The target is a Rieske domain-containing protein from Actinomycetota.

Target sequence: MQLIPLKDVHEGKAKRVEIEGLRIAVTYINGSVYAFSDMCTHANYALSEGPIHAEDLTIECWKHGAQFCLKTGQAISLPATRPMNTYQVEVIDGDVYVHLPQEGSP

Starting antibody Fv, numbered sequentially along each chain: VH: EVQLVESGGGLVQPGGSLRLSCAASGYTFSDYATHWVRQAPGKGLEWVGMIFNSSGSTRFNPNFKDRFTISADTSKNTAYLQMNSLRAEDTAVYYCATSNFYIDTAAYWGQGTLVTVSS VL: DIQMTQSPSSLSASVGDRVTITCKSSQSLYDSGDDKNYLAWYQQKPGKAPKLLIYWASTLESGVPSRFSGSGSGTDFTLTISSLQPEDFATYYCQQDKGKTWTFGQGTKVEIK

Predicted starting complex, target first:
Amino acid sequence: MQLIPLKDVHEGKAKRVEIEGLRIAVTYINGSVYAFSDMCTHANYALSEGPIHAEDLTIECWKHGAQFCLKTGQAISLPATRPMNTYQVEVIDGDVYVHLPQEGSP
Amino acid sequence: EVQLVESGGGLVQPGGSLRLSCAASGYTFSDYATHWVRQAPGKGLEWVGMIFNSSGSTRFNPNFKDRFTISADTSKNTAYLQMNSLRAEDTAVYYCATSNFYIDTAAYWGQGTLVTVSS
Amino acid sequence: DIQMTQSPSSLSASVGDRVTITCKSSQSLYDSGDDKNYLAWYQQKPGKAPKLLIYWASTLESGVPSRFSGSGSGTDFTLTISSLQPEDFATYYCQQDKGKTWTFGQGTKVEIK
């Protein structure tokens, strides 16, 4: 499912996209695109508003400082203990596409 | 016991620079944030900014972002406030405080250090 | 920025009086995700650092006497001292940490009558 043109995703910054009732953040780092849920699992704060640590491939919640791995979604630091949702993405002809889980999938 | 001790205050001329230190003990410094709050004589409290001590990420009161920077050295359990291009209105007591990840407010404060900006 | 307005700016009271201080924010401090209002109350005595009294609008900090209580939600908040004691004469500040900045109310000075 098409999310956004790659040209609209600035390197090292997250871009929020709403699709199918989901809020998805997209980032582009060193030639790779990462997509994840735009909500910190500790609290209802938008992860896209926080800093990206490109060397560590993490995103940090601006409110509480919790960090999550961009590749796996795993919580790296307190206070978060649950992973953030990540989505598989691919770039086709300069557009970012996301694979969304089907309704009723585990 | 949790302690925060500010140092580095003093008299400085307008346009000058000063670095304040906030030495922390009694808690795992790298797990916490450090805030800087100032209070001009006879006035209320004004938030300057903060740092997440481990990641180095900061947030600022927009009024100070261009002139002040905040850093932390986890090996020394110390946060710093670097103040540049100081003005008379920057005269205040500067406090550091730590926020708890579970309670988003400052439970522990230092004693404050006085900065006087005067010709 | 979220603006914080306290009232009154000062008040005079006697030991044993019930004291009420109000704080109003320009935006809601309520977060539905964790069901918290991000409002704190501090006490400050001359020459001393602020001391946290109440966080999340109504939760009493450890070691704070039970005569202090906080109430309110959204944009309107109240600090109550049920029976004023000699050590309670101080300046009180509300503070929000809902947004990306902290902001404090202008303070309320509680003086002996």

All structures and binding effects described here are computed, not measured.

## Step 1: Light 31 and 33

Is predicted binding preserved, improved or reduced following light aspartate 31 to tyrosine and glycine 33 to tyrosine?

Prediction: Reduced. In CDR-L1, Asp31 only grazes target Ala43, Asn44 and Tyr45, while Gly33 brushes Asn44. The mutant has no reliable pose, so contacts cannot explain the loss.

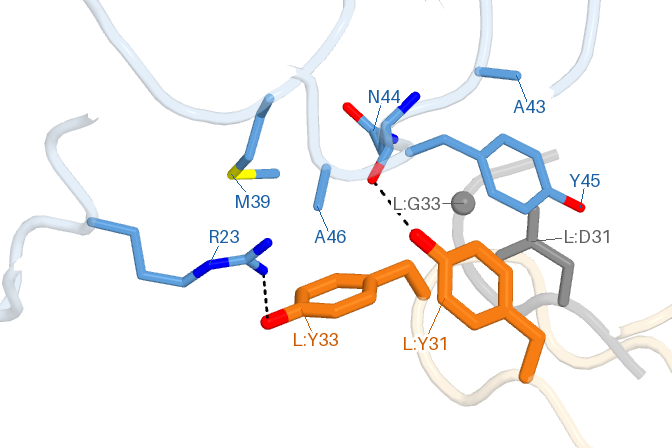
Light Asp31 and Gly33 to tyrosine near target Ala43, Asn44 and Tyr45, with old side chains gray, new ones orange and target residues blue. Here and below, any dashes link polar atoms that lie close in one sampled model; a bond that most other predictions lack is treated as absent in the text.

## Step 2: Light 98

Would light lysine 98 to arginine help or hurt the modelled interaction?

Prediction: Neither, really. This CDR-L3 lysine skims target Tyr45, Trp62 and Lys63. Arginine keeps the charge, lies against Tyr45 and hydrogen-bonds to it, but the added contact brings no evident benefit. Lysine stays.

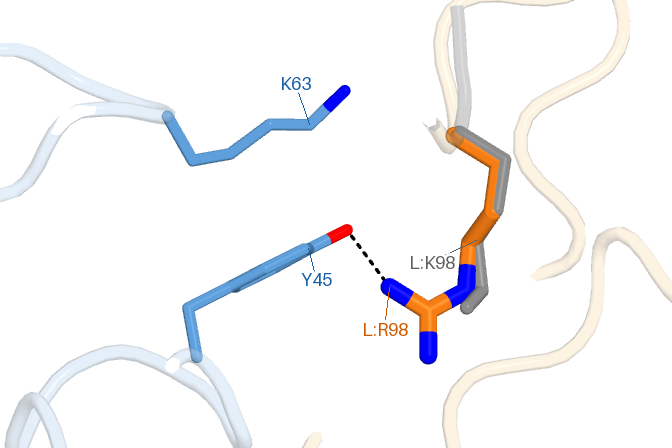
Light Lys98 to arginine, with target Tyr45 and Lys63.

## Step 3: Heavy 55, light 98

Could heavy serine 55 to asparagine, with light lysine 98 to arginine, give a tighter predicted hold?

Prediction: No, a far looser hold. Ser55 in CDR-H2 hydrogen-bonds to target Glu60, and the mutant cannot be placed with confidence. Since Arg98 alone is neutral, suspicion falls on asparagine, which may be too long to replace the serine hydroxyl.

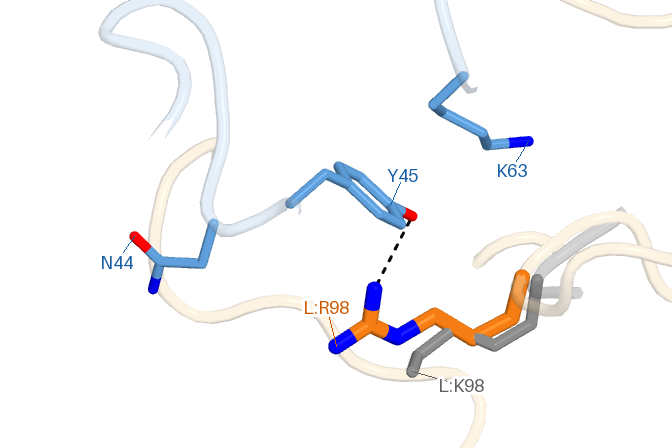
Light Lys98 to arginine, with target Asn44, Tyr45 and Lys63.

## Step 4: Heavy 101, light 31, 34 and 99

Is computed binding lower or higher after heavy phenylalanine 101 to isoleucine, with light aspartate 31 to tyrosine, aspartate 34 to glutamate and glycine 99 to serine?

Prediction: Higher. In CDR-H3, Ile101 keeps phenylalanine's hydrophobic contact with target Leu78 and adds Pro79. In CDR-L1, a glancing contact becomes a close one as Tyr31 rests on target Tyr45 and hydrogen-bonds to the backbone of Ala43, Asn44 and Tyr45. The longer Glu34 settles against Ala43, while Ser99 in CDR-L3, like glycine, hardly meets target Trp62.

Elsewhere, heavy Tyr102 reaches target Pro79, and hydrogen bonds join heavy Ser57 to target His53 and the light Gly33 backbone to target Asn44. No mutation can be credited alone, and all four enter the running best.

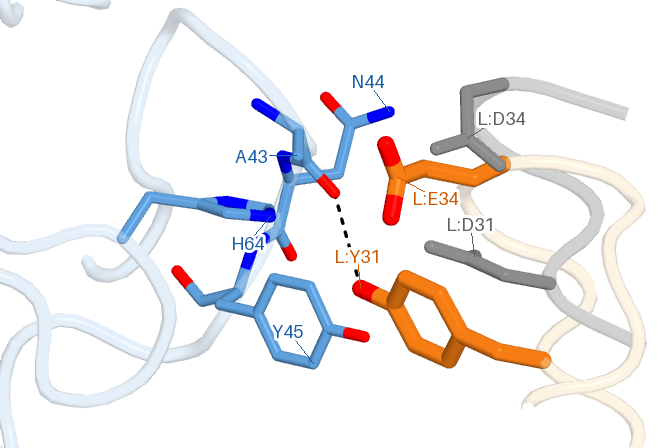
Light Asp31 to tyrosine and Asp34 to glutamate, with target Ala43, Asn44 and Tyr45.

## Step 5: Light 33 and 102

Would light glycine 33 to tyrosine and tryptophan 102 to aspartate be a predicted step backward?

Prediction: No, a step forward. Position 33 trades its backbone hydrogen bond for a ring lying against target Ala43 and Asn44, although light Tyr38 loses contact with target Tyr45. Position 102 in CDR-L3 makes no lasting target contact either way. Both mutations are kept. The tyrosine pair from step 1 is now accommodated, suggesting that its surroundings matter.

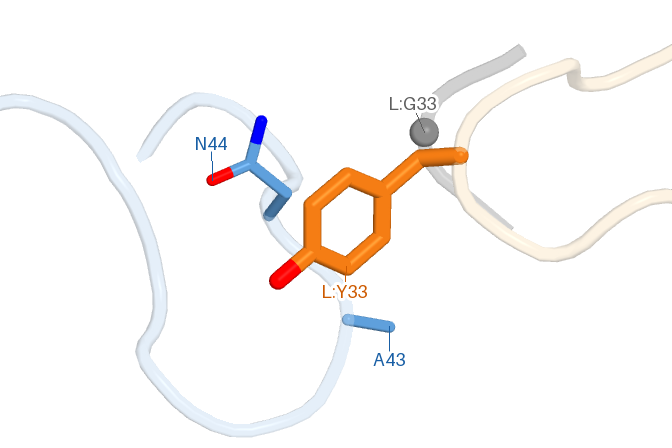
Light Gly33 to tyrosine, with target Ala43 and Asn44.

## Step 6: Heavy 52

Does heavy phenylalanine 52 to tryptophan preserve, improve or reduce predicted binding?

Prediction: It reduces it. Phe52 in CDR-H2 nestles against target Trp62, His64 and Gly65. Tryptophan loses Trp62, and heavy Arg59 loses its hydrogen bond to that residue's backbone. The larger ring probably fits poorly, so phenylalanine stays.

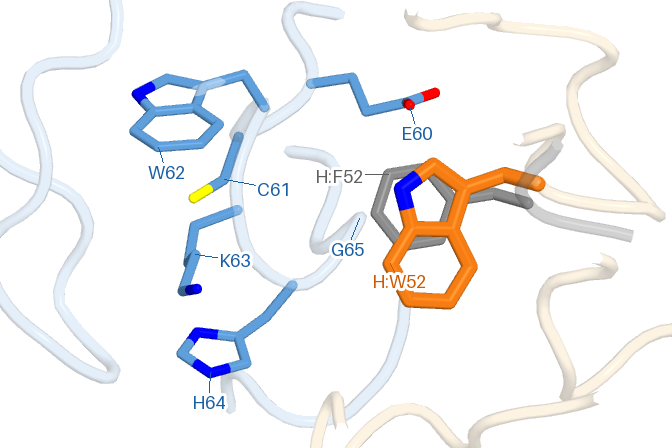
Heavy Phe52 to tryptophan, with target Trp62, His64 and Gly65.

## Step 7: Light 33

Would light tyrosine 33 to isoleucine help or hurt the computed interaction?

Prediction: Hurt, and badly. Isoleucine still touches target Asn44 but loses Ala43, and the pose shifts. A branched side chain seems unable to cover this loop as the flat ring does.

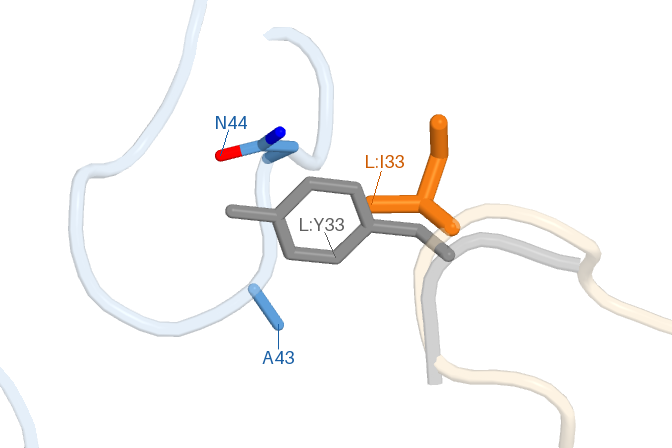
Light Tyr33 to isoleucine, with target Ala43 and Asn44.

## Step 8: Light 38

Could light tyrosine 38 to histidine tighten the modelled hold?

Prediction: Yes, a tighter hold. This CDR-L1 position exchanges packing against target Lys63 for a hydrogen bond to target Tyr45. Light Glu34 now leans on Tyr45 too, and light Asp97 regains the salt bridge to Lys63 seen in the starting design. The smaller polar ring may give its neighbours room. His38 joins the running best.

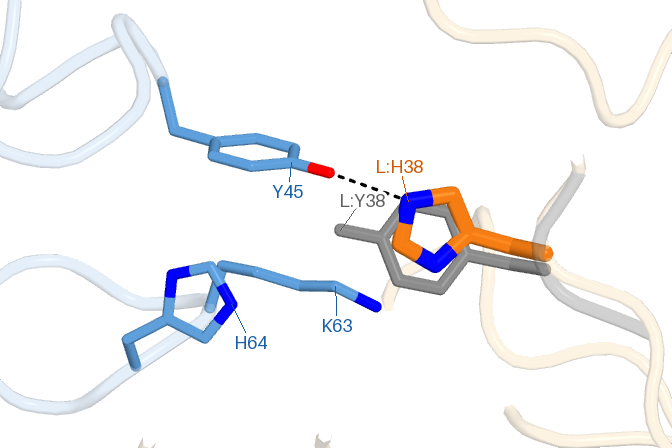
Light Tyr38 to histidine, with target Tyr45, Lys63 and His64.

## Step 9: Heavy 104, light 61

Is predicted binding lower or higher after heavy aspartate 104 to threonine and light glutamate 61 to glutamine?

Prediction: Higher. Asp104 in CDR-H3 forms a salt bridge with target Lys63 and a hydrogen bond with His64. Threonine instead fits against both, and light His38 gains a hydrogen bond to Lys63. With light Asp97 already pairing with that lysine, another acid may be unnecessary. Position 61 in CDR-L2 has no steady target contact before or after, though an indirect effect remains possible. Both mutations carry forward.

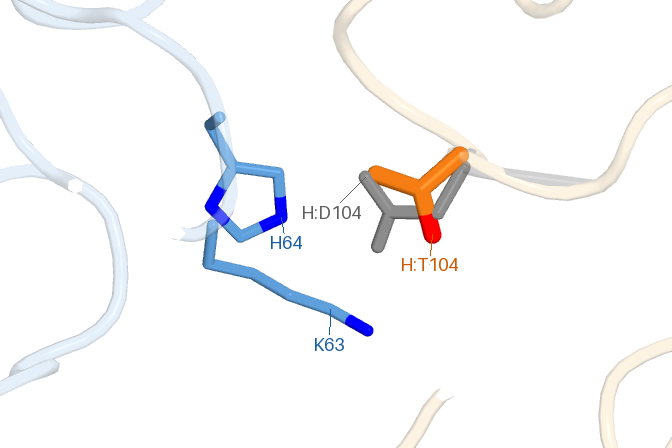
Heavy Asp104 to threonine, with target Lys63 and His64.

## Step 10: Heavy 52, 57 and 101, light 38

Would heavy phenylalanine 52 to leucine, serine 57 to proline and isoleucine 101 to threonine, with light histidine 38 to phenylalanine, set the modelled binder back?

Prediction: Yes, binding worsens greatly. No dependable pose emerges, so the causes are uncertain. Proline cannot make Ser57's hydrogen bonds to target His53 and Glu60, nor phenylalanine those of His38 to target Tyr45 and Lys63. Leucine and threonine also offer less hydrophobic surface than the residues they replace.

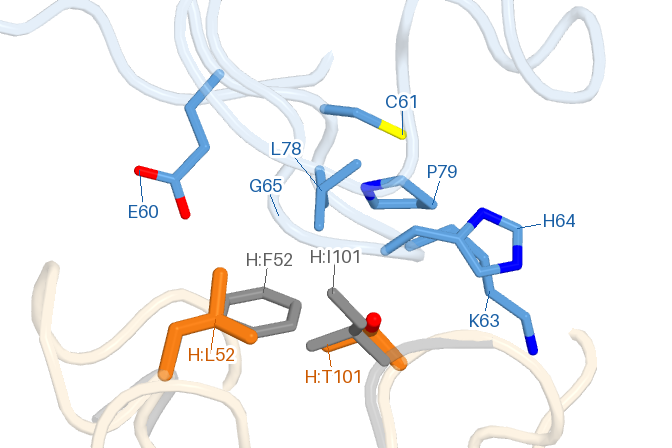
Heavy Phe52 to leucine and Ile101 to threonine, laid onto the earlier pose, with target His64, Gly65, Leu78 and Pro79.

## Step 11: Heavy 57, light 97

Is computed binding preserved, improved or reduced following heavy serine 57 to threonine and light aspartate 97 to glutamate?

Prediction: Greatly reduced. Thr57 in CDR-H2 retains the hydrogen bonds to target His53 and Glu60 and adds packing against Pro51 and Glu60. Glu97 in CDR-L3 keeps the backbone hydrogen bond to target Lys63 but loses the salt bridge. The longer acid may misplace its charge, though neither mutation is tested alone.

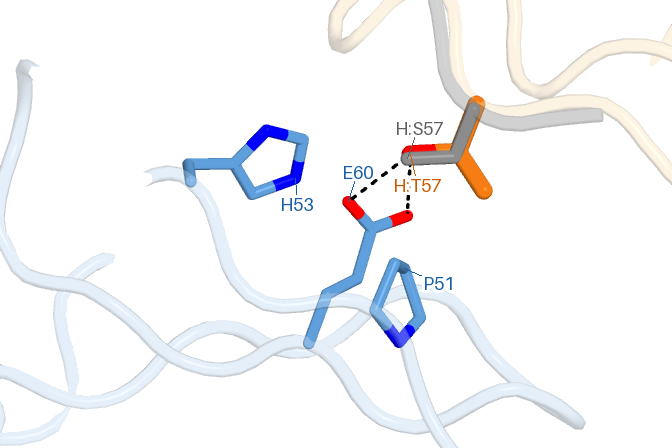
Heavy Ser57 to threonine, with target Pro51, His53 and Glu60.

## Step 12: Heavy 59 and 101, light 31 and 34

Would heavy arginine 59 to lysine and isoleucine 101 to phenylalanine, with light tyrosine 31 to histidine and glutamate 34 to aspartate, help or hurt predicted binding?

Prediction: Hurt, severely. The pose becomes too uncertain to assign blame. In CDR-H2, lysine lacks the flat guanidinium of Arg59, which lies against target Trp62 and bonds to its backbone. The shorter His31 and Asp34 may fall short of the target's Ala43 to Tyr45 loop, and Phe101 may give up target Pro79.

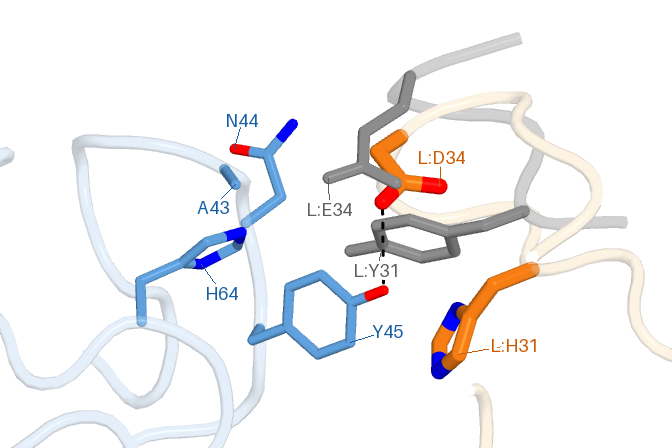
Light Glu34 to aspartate and Tyr31 to histidine, with target Ala43, Asn44 and Tyr45.

## Step 13: Light 33

Could light tyrosine 33 to threonine give a tighter computed hold?

Prediction: No, a looser hold. Like isoleucine, threonine keeps target Asn44 and loses Ala43, though the penalty is milder. Polar or not, these smaller branched residues appear to lack the ring's reach.

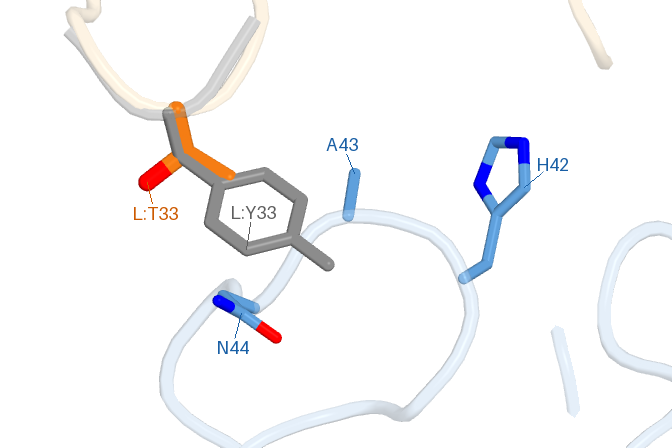
Light Tyr33 to threonine, with target His42, Ala43 and Asn44.

## Step 14: Heavy 52, 57 and 104, light 97

Is modelled binding lower or higher after heavy phenylalanine 52 to methionine, serine 57 to threonine and threonine 104 to aspartate, with light aspartate 97 to asparagine?

Prediction: Far lower. Without a trustworthy pose, the effects cannot be separated. Methionine removes the ring beside target Trp62, and asparagine removes a charge paired with target Lys63, a loss that restoring Asp104 does not rescue. Thr57 is shared with step 11, so it also remains suspect.

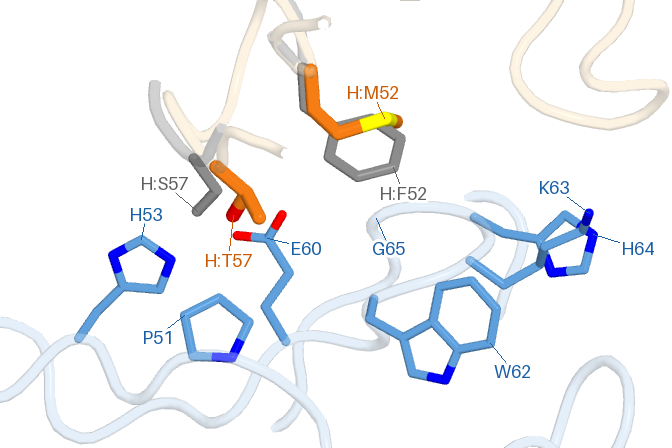
Heavy Phe52 to methionine and Ser57 to threonine, laid onto the earlier pose, with target His53, Glu60, Trp62 and His64.

## Step 15: Heavy 104

Would heavy threonine 104 to tryptophan be a predicted step backward?

Prediction: Yes, a large one. Tryptophan still meets target Lys63 but loses His64, and light His38 loses its hydrogen bond to Lys63. The bulky ring probably crowds a space suited to a compact residue.

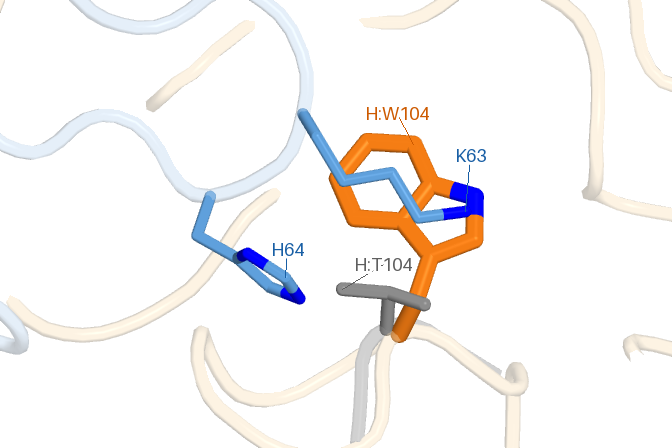
Heavy Thr104 to tryptophan, with target Lys63 and His64.

## What this target wants

The best design is the running best from step 9, carrying the mutations of steps 4, 5, 8 and 9. It is predicted to bind far better than the start, with a confidently modelled interface.

Final sequence: VH: EVQLVESGGGLVQPGGSLRLSCAASGYTFSDYATHWVRQAPGKGLEWVGMIFNSSGSTRFNPNFKDRFTISADTSKNTAYLQMNSLRAEDTAVYYCATSNIYITTAAYWGQGTLVTVSS VL: DIQMTQSPSSLSASVGDRVTITCKSSQSLYYSYEDKNHLAWYQQKPGKAPKLLIYWASTLQSGVPSRFSGSGSGTDFTLTISSLQPEDFATYYCQQDKSKTDTFGQGTKVEIK

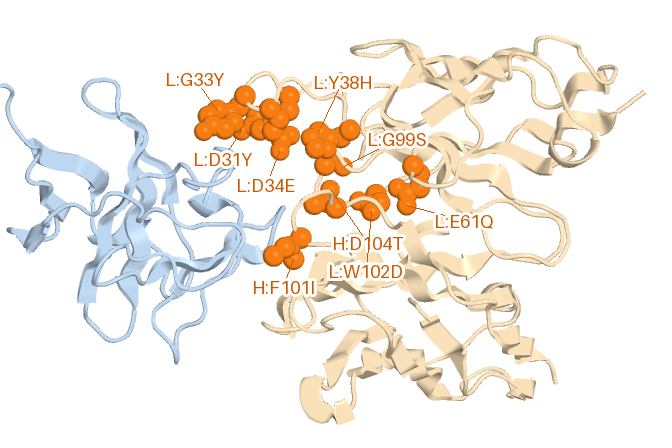
The final complex, with the target pale blue, the binder pale orange and side chains that differ from the start as orange spheres.

Along the target's Ala43 to Tyr45 loop, the predictions favor aromatic cover and hydrogen bonds from light Tyr31, Tyr33 and Glu34. Around target Lys63 and His64, they favor a short acid at light 97, a small polar ring at light 38 and a compact threonine at heavy 104.

Target Trp62 is met by heavy Phe52 and Arg59 and by light Lys100, which also bonds to the backbone of target Glu49. The favored design offers small hydroxyls, heavy Ser55 and Ser57, to target Glu60, with Ser57 also reaching His53. Heavy Ile101 and Tyr102 supply hydrophobic surface for the target's Leu78 and Pro79 patch.

The predictions most clearly disfavor tryptophan at heavy 52 or 104 and smaller branched residues at light 33. Less directly, they caution against altering heavy Ser55, heavy Ser57 or light Asp97, even conservatively.